# A nanobody against a tautomerase-like protein

## The starting design

The target is a 4-oxalocrotonate tautomerase-like domain-containing protein from Gammaproteobacteria, possibly just one domain of it.

Target sequence: MPVIKIQHSGEPLANDTCSALQQQVTGLIHRVLGKAVPVTAVLISSQPNRQWSVGGDAITHHQSVLMEIYITSGTNSEDEKRLMISEAHSLLEARLGPLVEASYVVIQELAPTDWGYAGVTQEERRRRKAQT

Starting nanobody: QVQLQESGGGLVQPGGSLRLSCAASGFTSSIFVMRWYRQAPGEEREFVAFIWIDYDYTNYADSVKGRFTISRDNGKNTLYLQMNSLKPEDTAVYFCVALSLSGLDSWGQGTQVTVSS

Computed backbone of the complex, before any changes:
């Protein structure tokens, strides 16, 4: 099930903002990509502006963001991924304020044999469901 | 826009019960999570419980597990918090909060709960 990592420039988010963003991202992943809520993990971290550059220059007045979405290959269509990227960017802008153009939402697709949760690969979970 | 109005607060003795209500109006179809928070005088706001609107999943702060129950009506426009076995440390202003998949949180005005002899 999905893992989402969010890194943003600037100061760490306040606790209530962080919690709200984590639930909103989980909600988007569920409604747009069809993933199960209880096993969707969202990690949020920040980097000081001087440690984040665009075009070789440190970030100054707008924030930048890198959001990585890890999902199993072959479980989402091109259209679902397009919508997820668009909606995620809009959500990040609402929570973080204006974003520089060089702000990224990356979908990383993993073979079902190559990842899992609670010590069980996604391929093994698929096989167990097929054995009803 | 979503507007939230809490009700049902009051004075109750230790061991007693109250049920809080939160009425939502406006663009309520966009709400996917609702929460209860509380804040005692001089303290930071504390998470109490949440419920997912379209996915019947709930969770609670450890301090209230087994005593409080979050629920909602069939119309999905009213949120409840059933509070049982109330303790003096439950004394606070209780806030209803709504999350939509875009934009910022909506907060109610709060309702006072006082647990004392």
């Amino acid at each position: 099930m999905p893992v989402i990592k969010i890194q943003h420039s600037g100061e760490p988010l306040a606790n209530d903002t962080c919690s709200a963003l984590q639930q909103q991202v989980t909600g988007l992943i569920h409604r747009v990509l069809g993933k199960a809520v209880p096993v969707t993990a969202v990690l949020i971290s920040s980097q000081p502006n001087r440690q984040w550059s665009v075009g070789g220059d440190a970030i100054t007045h707008h924030q930048s963001v890198l959001m990585e979405i890890y999902i199993t290959s072959g479980t989402n269509s091109e259209d679902e991924k397009r919508l997820m990227i668009s909606e995620a960017h809009s959500l990040l802008e609402a929570r973080l304020g204006p974003l520089v153009e060089a702000s990224y939402v990356v979908i990383q697709e993993l073979a079902p044999t190559d990842w899992g949760y609670a010590g069980v690969t996604q391929e093994e979970r698929r096989r167990r469901k097929a054995q009803t | 826009q979503v507007q939230l109005q809490e009700s049902g607060g009051g004075l109750v003795q230790p061991g007693g019960s109250l049920r809080l209500s939160c009425a939502a109006s406006g663009f309520t179809s966009s709400i996917f999570v609702m929460r209860w928070y509380r804040q005692a005088p001089g303290e930071e706001r504390e998470f109490v419980a949440f419920i997912w609107i379209d996915y019947d999943y709930t969770n609670y702060a450890d301090s209230v597990k087994g005593r409080f129950t979050i629920s909602r009506d069939n119309g999905k426009n009213t949120l409840y918090l059933q509070m049982n076995s109330l303790k003096p440390e439950d004394t606070a202003v209780y806030f209803c909060v709504a999350l939509s998949l875009s934009g910022l949180d909506s907060w109610g005005q709060g309702t006072q709960v006082t647990v004392s002899s």

All structures and binding effects here come from computation, not measurement. Residues are numbered sequentially along each chain, not by an antibody scheme.

All three of the binder's CDR loops meet the target helix that runs from Ala20 to Arg31. Binder Phe32, Trp52, Leu99 and Leu101 lie against it, Arg35 hydrogen-bonds to target Ser19 and Gln23, and Asp54 forms a salt bridge with target Arg31. On one side, binder Tyr55 covers target loop residues Val37 and Pro38. On the other, binder Leu104 and Asp105 meet target Arg95 on a second helix.

Each variant is compared with its parent, the best design so far. Its substitutions are carried forward only if it improves on that parent.

## Along the central helix

Is Leu101 to Ile, in CDR3, expected to increase the binder's affinity?

Result: No; a large decrease is expected. Leucine rests against target Gly27, Leu28 and Arg31, whereas the isoleucine variant has no reliably modelled position on the target. Isoleucine branches closer to the backbone, which may fit poorly in this parent.

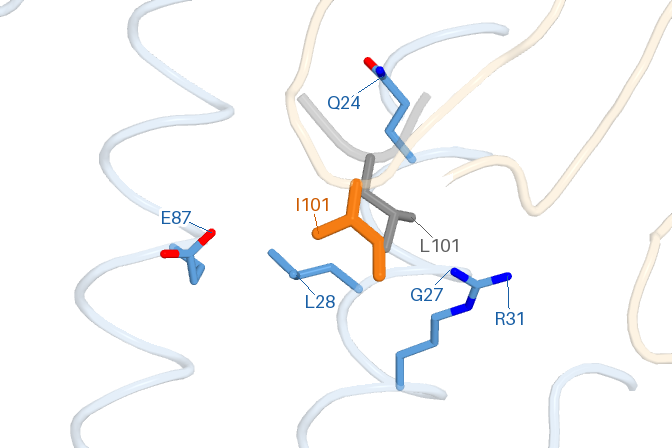
Binder Leu101 to Ile near target Gly27, Leu28 and Arg31, with the old side chain gray, the new one orange and target residues blue. Each close-up shows one of several predicted models, with close polar atoms joined by dashes; a bond that most other predictions lack is treated as absent in the text.

Would you expect Phe32 to Tyr, in CDR1, to loosen the binder's hold?

Result: Yes, it is predicted to loosen greatly. Phenylalanine covers target Gln23, Gln24 and Gly27, and with tyrosine no convincing complex emerges. The added hydroxyl may be hard to bury against the helix.

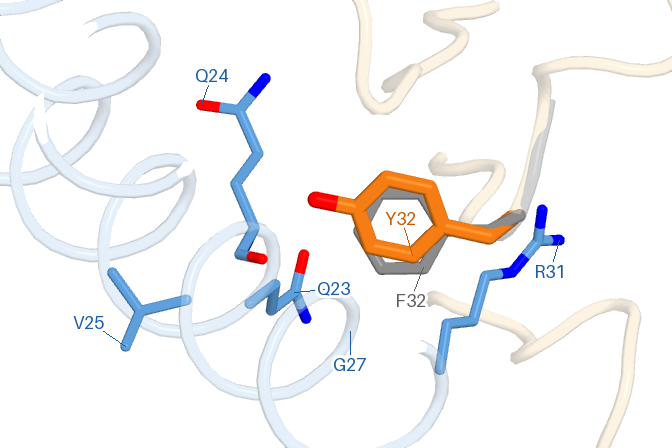
Binder Phe32 to Tyr near target Gln23, Gln24 and Gly27.

Is Gly103 to Glu, in CDR3, a predicted gain or loss for binding?

Result: Seemingly a large loss. Glycine makes a backbone hydrogen bond to target Gln24, but the variant's placement is uncertain. Glutamate may crowd the loop or restrict a backbone shape that glycine allows.

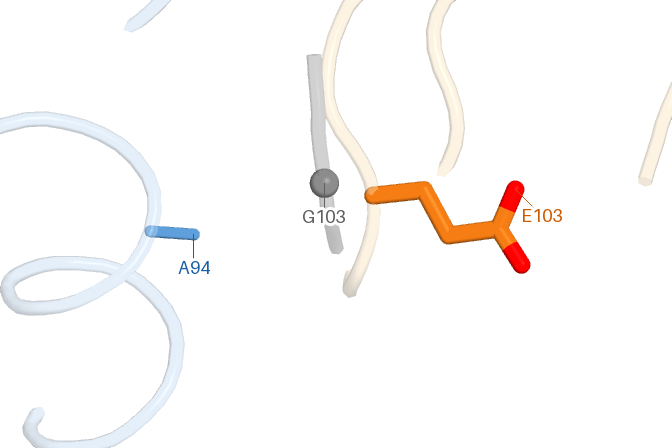
Binder Gly103 to Glu near target Ala94.

Is Leu101 to Val expected to increase affinity?

Result: No; a decrease is expected. Valine keeps target Leu28 but loses Gly27 and Arg31, although binder Ser29 and Ile31 gain backbone hydrogen bonds to that arginine. As with isoleucine, early branching may suit this parent badly.

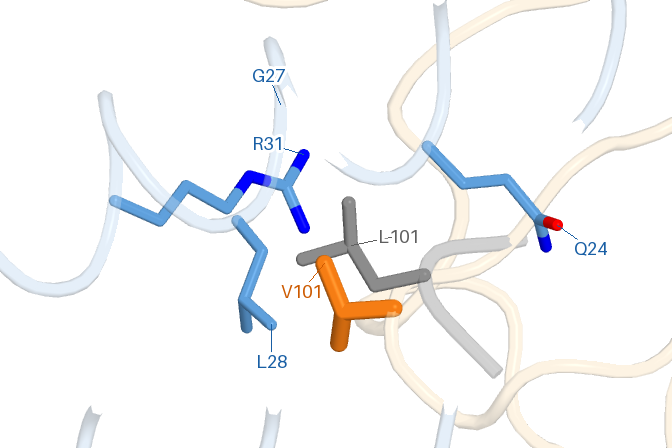
Binder Leu101 to Val near target Gly27, Leu28 and Arg31.

Would you expect Phe32 to Leu with Arg35 to His, both in CDR1, to loosen the hold?

Result: No, it is predicted to tighten, and this variant becomes the parent. Leu32 keeps target Gln24 and Gly27 and trades Gln23 for Arg31. His35 retains the hydrogen bond to target Gln23 but gives up those to Ser19. Binder Ser29 and Ile31 gain backbone bonds to target Arg31, while binder Leu99 gains target Gln24 and binder Leu101 loses target Gly27. Smaller side chains may seat CDR1 better, but neither substitution can be credited alone.

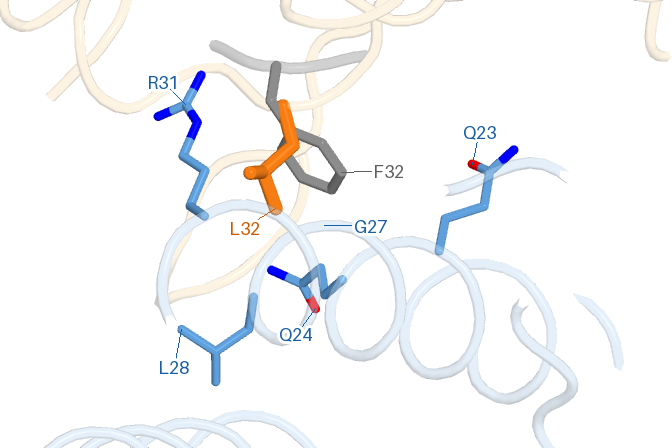
Binder Phe32 to Leu near target Gln24, Gly27 and Arg31.

## Around target Gln23, Gln24 and Arg31

Is Phe50 to Leu in CDR2, with Leu99 to Asn in CDR3, a predicted gain or loss?

Result: Seemingly a large loss, with no dependable model of the complex. In the parent, Phe50 only grazes target Gln23, while Leu99 lies across Ala20, Gln23 and Gln24. Polar asparagine may spoil that packing, though the change at 50 could also matter.

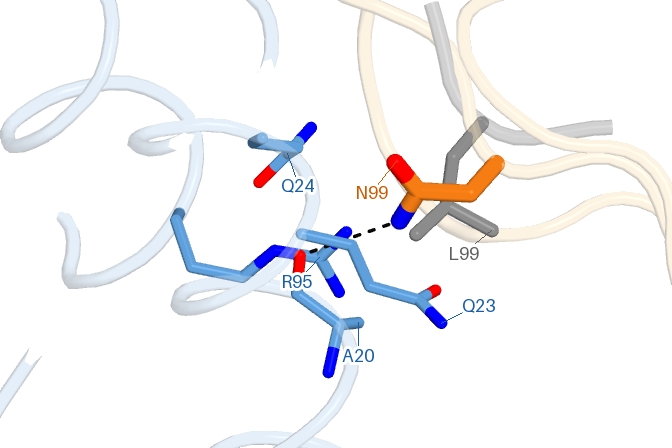
Binder Leu99 to Asn near target Ala20, Gln23 and Gln24.

Is Leu32 to Gln expected to increase affinity?

Result: No; a large decrease is expected. Leucine contacts target Gln24, Gly27 and Arg31, and the glutamine variant finds no convincing placement. Together with the tyrosine result, this suggests that position 32 needs a fully nonpolar side chain.

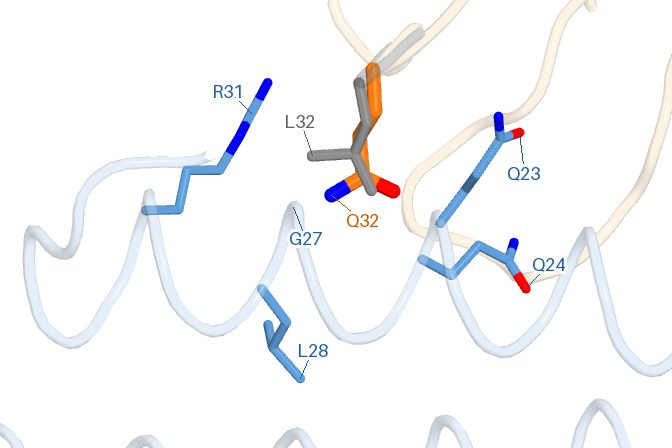
Binder Leu32 to Gln near target Gln24, Gly27 and Arg31.

Would you expect Asp54 to Phe, in CDR2, to loosen the hold?

Result: Yes, it is predicted to loosen. Aspartate sits against target His30 and Arg31 and pairs with the arginine's charge, whereas phenylalanine merely brushes His30. Binder Ser29, Ile31 and Leu32 also lose target Arg31, so the salt bridge may hold that arginine in place for CDR1.

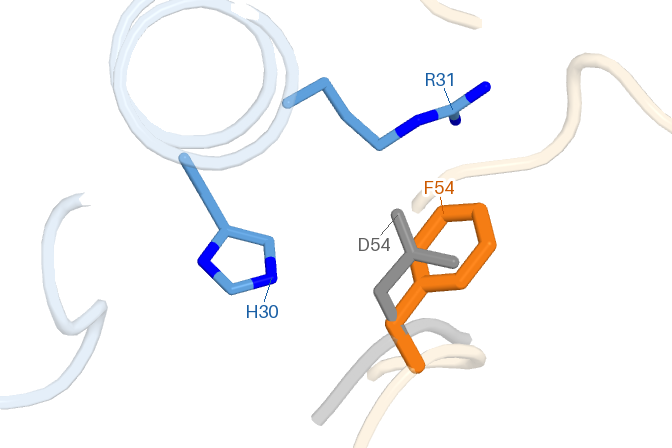
Binder Asp54 to Phe near target His30 and Arg31.

Is Ser29 to Phe in CDR1, with Leu99 to Phe, a predicted gain or loss?

Result: Seemingly a loss. Phe29 keeps the backbone bond to target Arg31. Phe99 still meets target Ala20 and Gln23 but loses Gln24. A rigid ring may follow the helix less well than leucine, though the two effects cannot be separated.

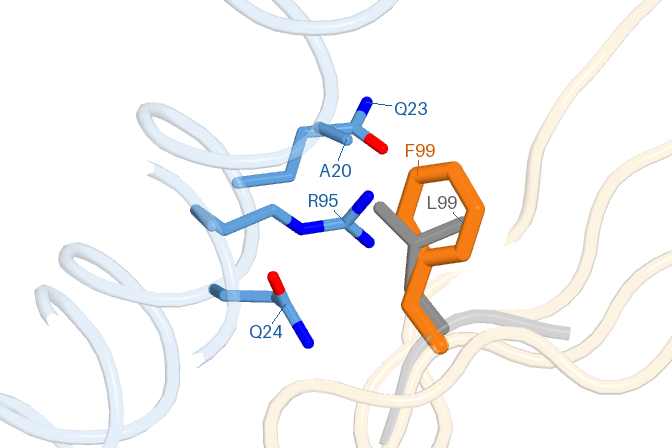
Binder Leu99 to Phe near target Ala20, Gln23 and Gln24.

## The CDR2 and CDR3 surfaces

Is Ser100 to Asp with Asp105 to Pro, both in CDR3, expected to increase affinity?

Result: No; little change is expected. Asp100 keeps the backbone bond to target Gln24. Proline forfeits the salt bridge to target Arg95, which binder Leu104 also leaves, and binder Ser29 loses its bond to target Arg31. New contacts may compensate: binder Asp54 gains a backbone bond to target His30, and binder Tyr55 reaches target His30 and Ala36.

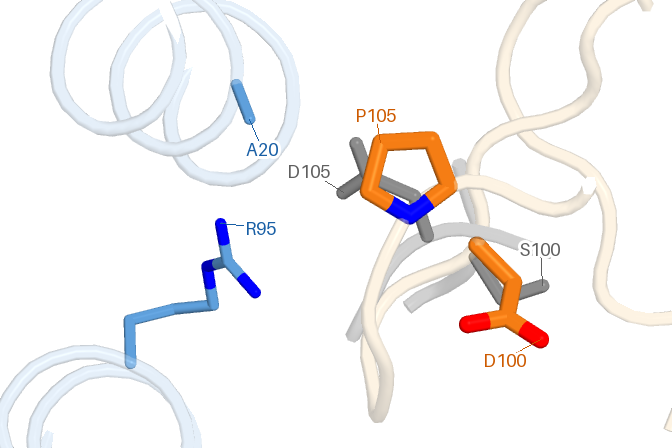
Binder Ser100 to Asp and Asp105 to Pro near target Ala20 and Arg95.

Would you expect Tyr55 to Ser in CDR2, with Leu101 to Ala, to loosen the hold?

Result: No, the predicted hold is about the same. Tyrosine's packing against target Val37 and Pro38, and leucine's against Leu28, dwindle to glancing contacts. Binder Val33 also loses target Gln23. The contacts do not explain why this costs so little.

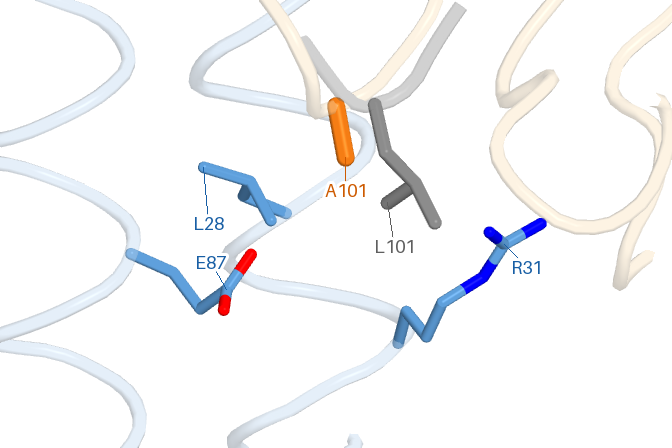
Binder Leu101 to Ala near target Leu28, Arg31 and Glu87.

Is Tyr55 to Trp a predicted gain or loss?

Result: Seemingly a wash. Tryptophan keeps target Val37 and Pro38 and adds His30. Since serine is also tolerated here, albeit in a pair, size at this position seems to matter little.

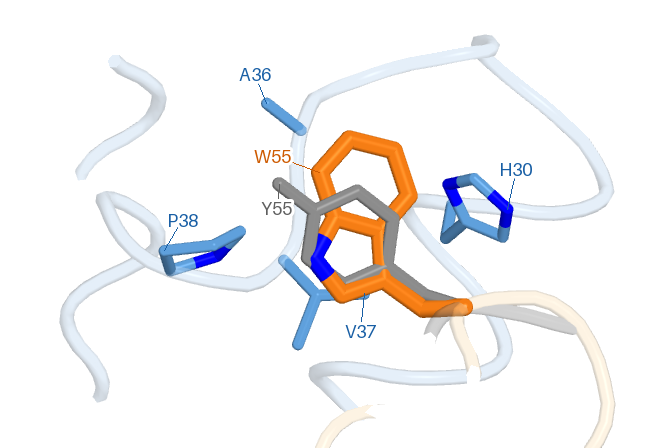
Binder Tyr55 to Trp near target His30, Val37 and Pro38.

Is Ser102 to Arg, in CDR3, expected to increase affinity?

Result: Yes, an increase is expected, and this variant becomes the parent. Serine hardly reaches target Gln24 and Leu91, whereas arginine forms a salt bridge with Glu87 on the second helix. Its length and positive charge probably give the loop a new anchor.

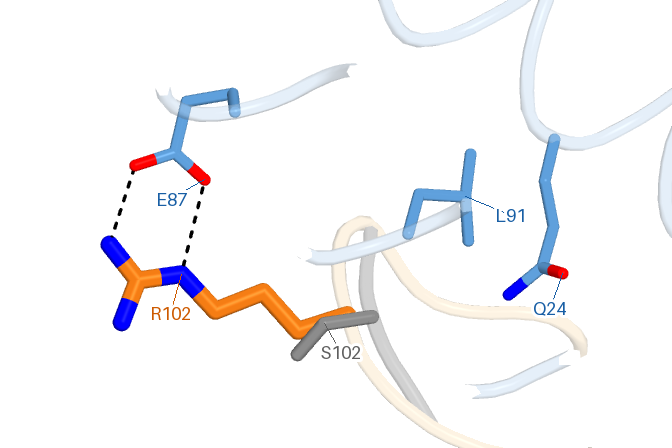
Binder Ser102 to Arg near target Gln24, Glu87 and Leu91.

Would you expect Trp52 to Phe, in CDR2, to loosen the hold?

Result: No, it is predicted to tighten, making this the new parent. Both rings cover target Gln23, Thr26, Gly27 and Val37. Binder Leu32 now packs against target Leu28, binder Phe50 against target Gln23, and binder Asp54 gains a backbone bond to target His30. Binder Leu101 eases away from target Leu28 and Arg31. The smaller ring may let its neighbors settle closer.

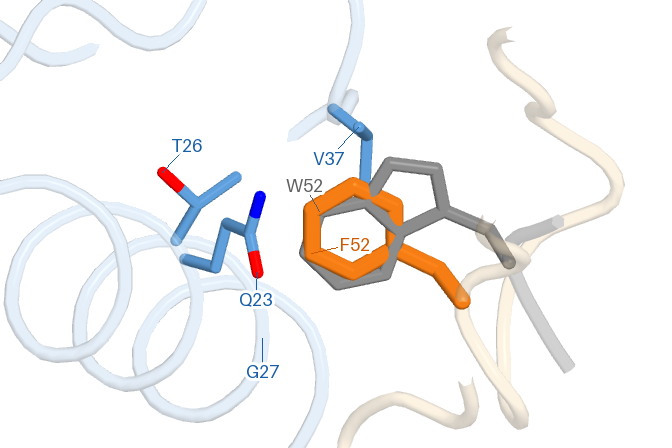
Binder Trp52 to Phe near target Gln23, Thr26, Gly27 and Val37.

## The flanks of the interface

Is Thr28 to Ile, in CDR1, a predicted gain or loss?

Result: Seemingly neither. Neither side chain makes lasting contact with the target, so the added nonpolar surface probably has nothing to meet.

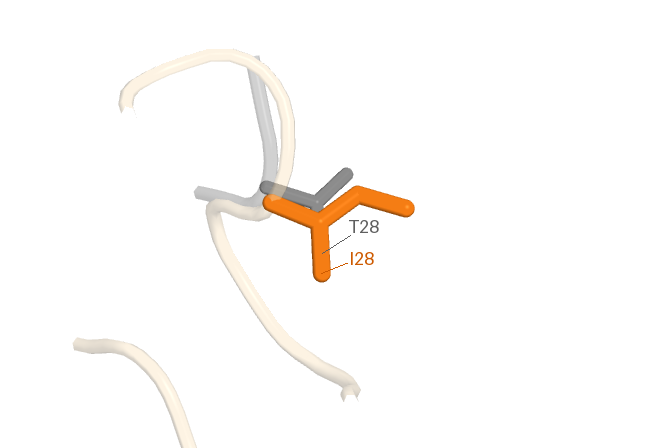
Binder Thr28 to Ile, with no target residue close enough to draw.

Is His35 to Arg, with Ile53 to Val in CDR2, expected to increase affinity?

Result: No; little change is expected. Arginine keeps the bond to target Gln23 and adds a salt bridge to Asp16, a hydrogen bond to Ser19 and packing against Ala20. Binder Tyr37 also bonds to target Asp16, while position 53 only skims target Arg31 either way. The new polar contacts may just repay the cost of displacing water.

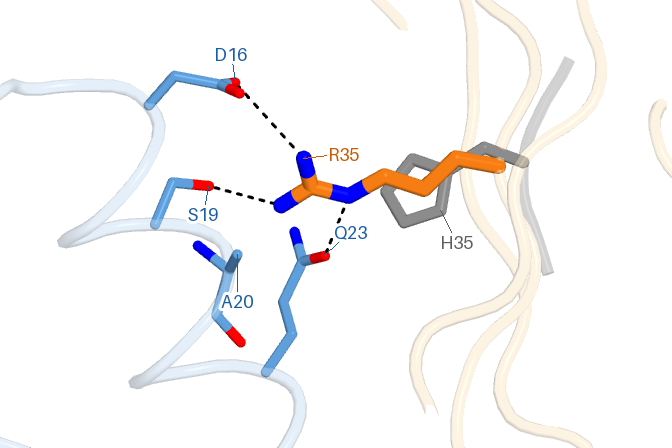
Binder His35 to Arg near target Asp16, Ser19, Ala20 and Gln23.

Would you expect His35 to Arg with Leu101 to Ile to loosen the hold?

Result: No, the predicted hold is essentially unchanged. Arg35 makes the same contacts as in the previous variant. Binder Tyr37 again meets target Asp16, and binder Tyr55 loses target Ala36. Ile101 packs against target Leu28 and Glu87, which leucine only grazes. Isoleucine's large predicted cost in the starting design does not recur, perhaps because this parent relies less on position 101.

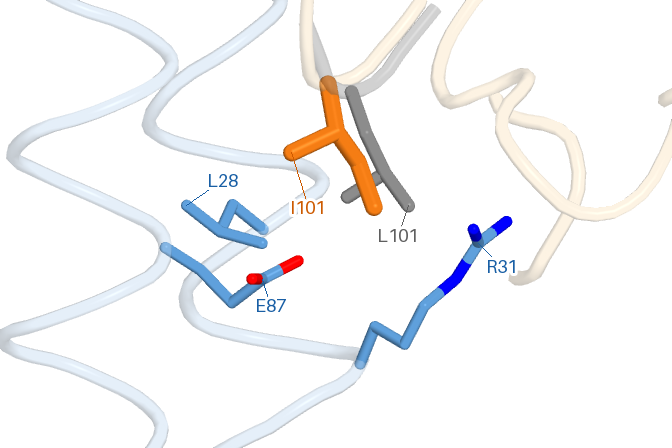
Binder Leu101 to Ile near target Leu28, Arg31 and Glu87.

## What this target wants from a binder

The best design carries Phe32 to Leu, Arg35 to His, Trp52 to Phe and Ser102 to Arg. It is predicted to bind far better than the starting design, with a confidently modelled interface.

Final nanobody: QVQLQESGGGLVQPGGSLRLSCAASGFTSSILVMHWYRQAPGEEREFVAFIFIDYDYTNYADSVKGRFTISRDNGKNTLYLQMNSLKPEDTAVYFCVALSLRGLDSWGQGTQVTVSS

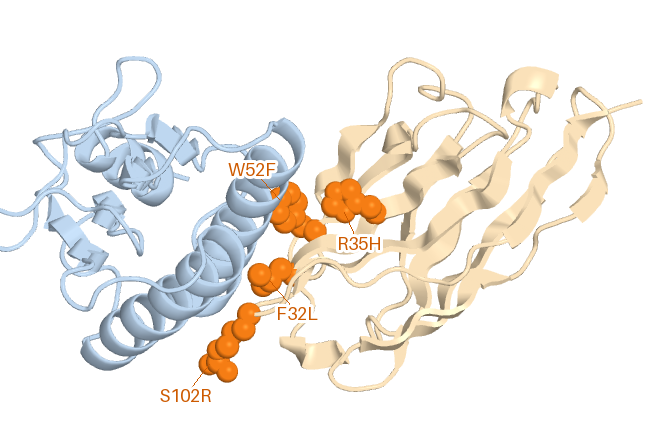
The final complex, with the target pale blue, the binder pale orange and side chains that differ from the start as orange spheres.

The predictions favor moderately sized nonpolar side chains against the central helix: leucine at binder position 32, phenylalanine at 52 and probably leucine at 99, which was only changed in pairs. Around them, they favor opposite charges, with binder Asp54 facing target Arg31 and binder Arg102 facing target Glu87. Binder position 35 bonds to target Gln23 as either histidine or arginine, and CDR3 grips target Gln24 through its backbone, with glycine preferred to glutamate at 103.

Binder positions 28, 55 and 105 appear more forgiving, and tolerance at 101 depends on the surrounding design. The predictions argue against polar groups at 32, replacing the acid at 54 with a nonpolar ring, and assuming that more contacts alone make a better binder.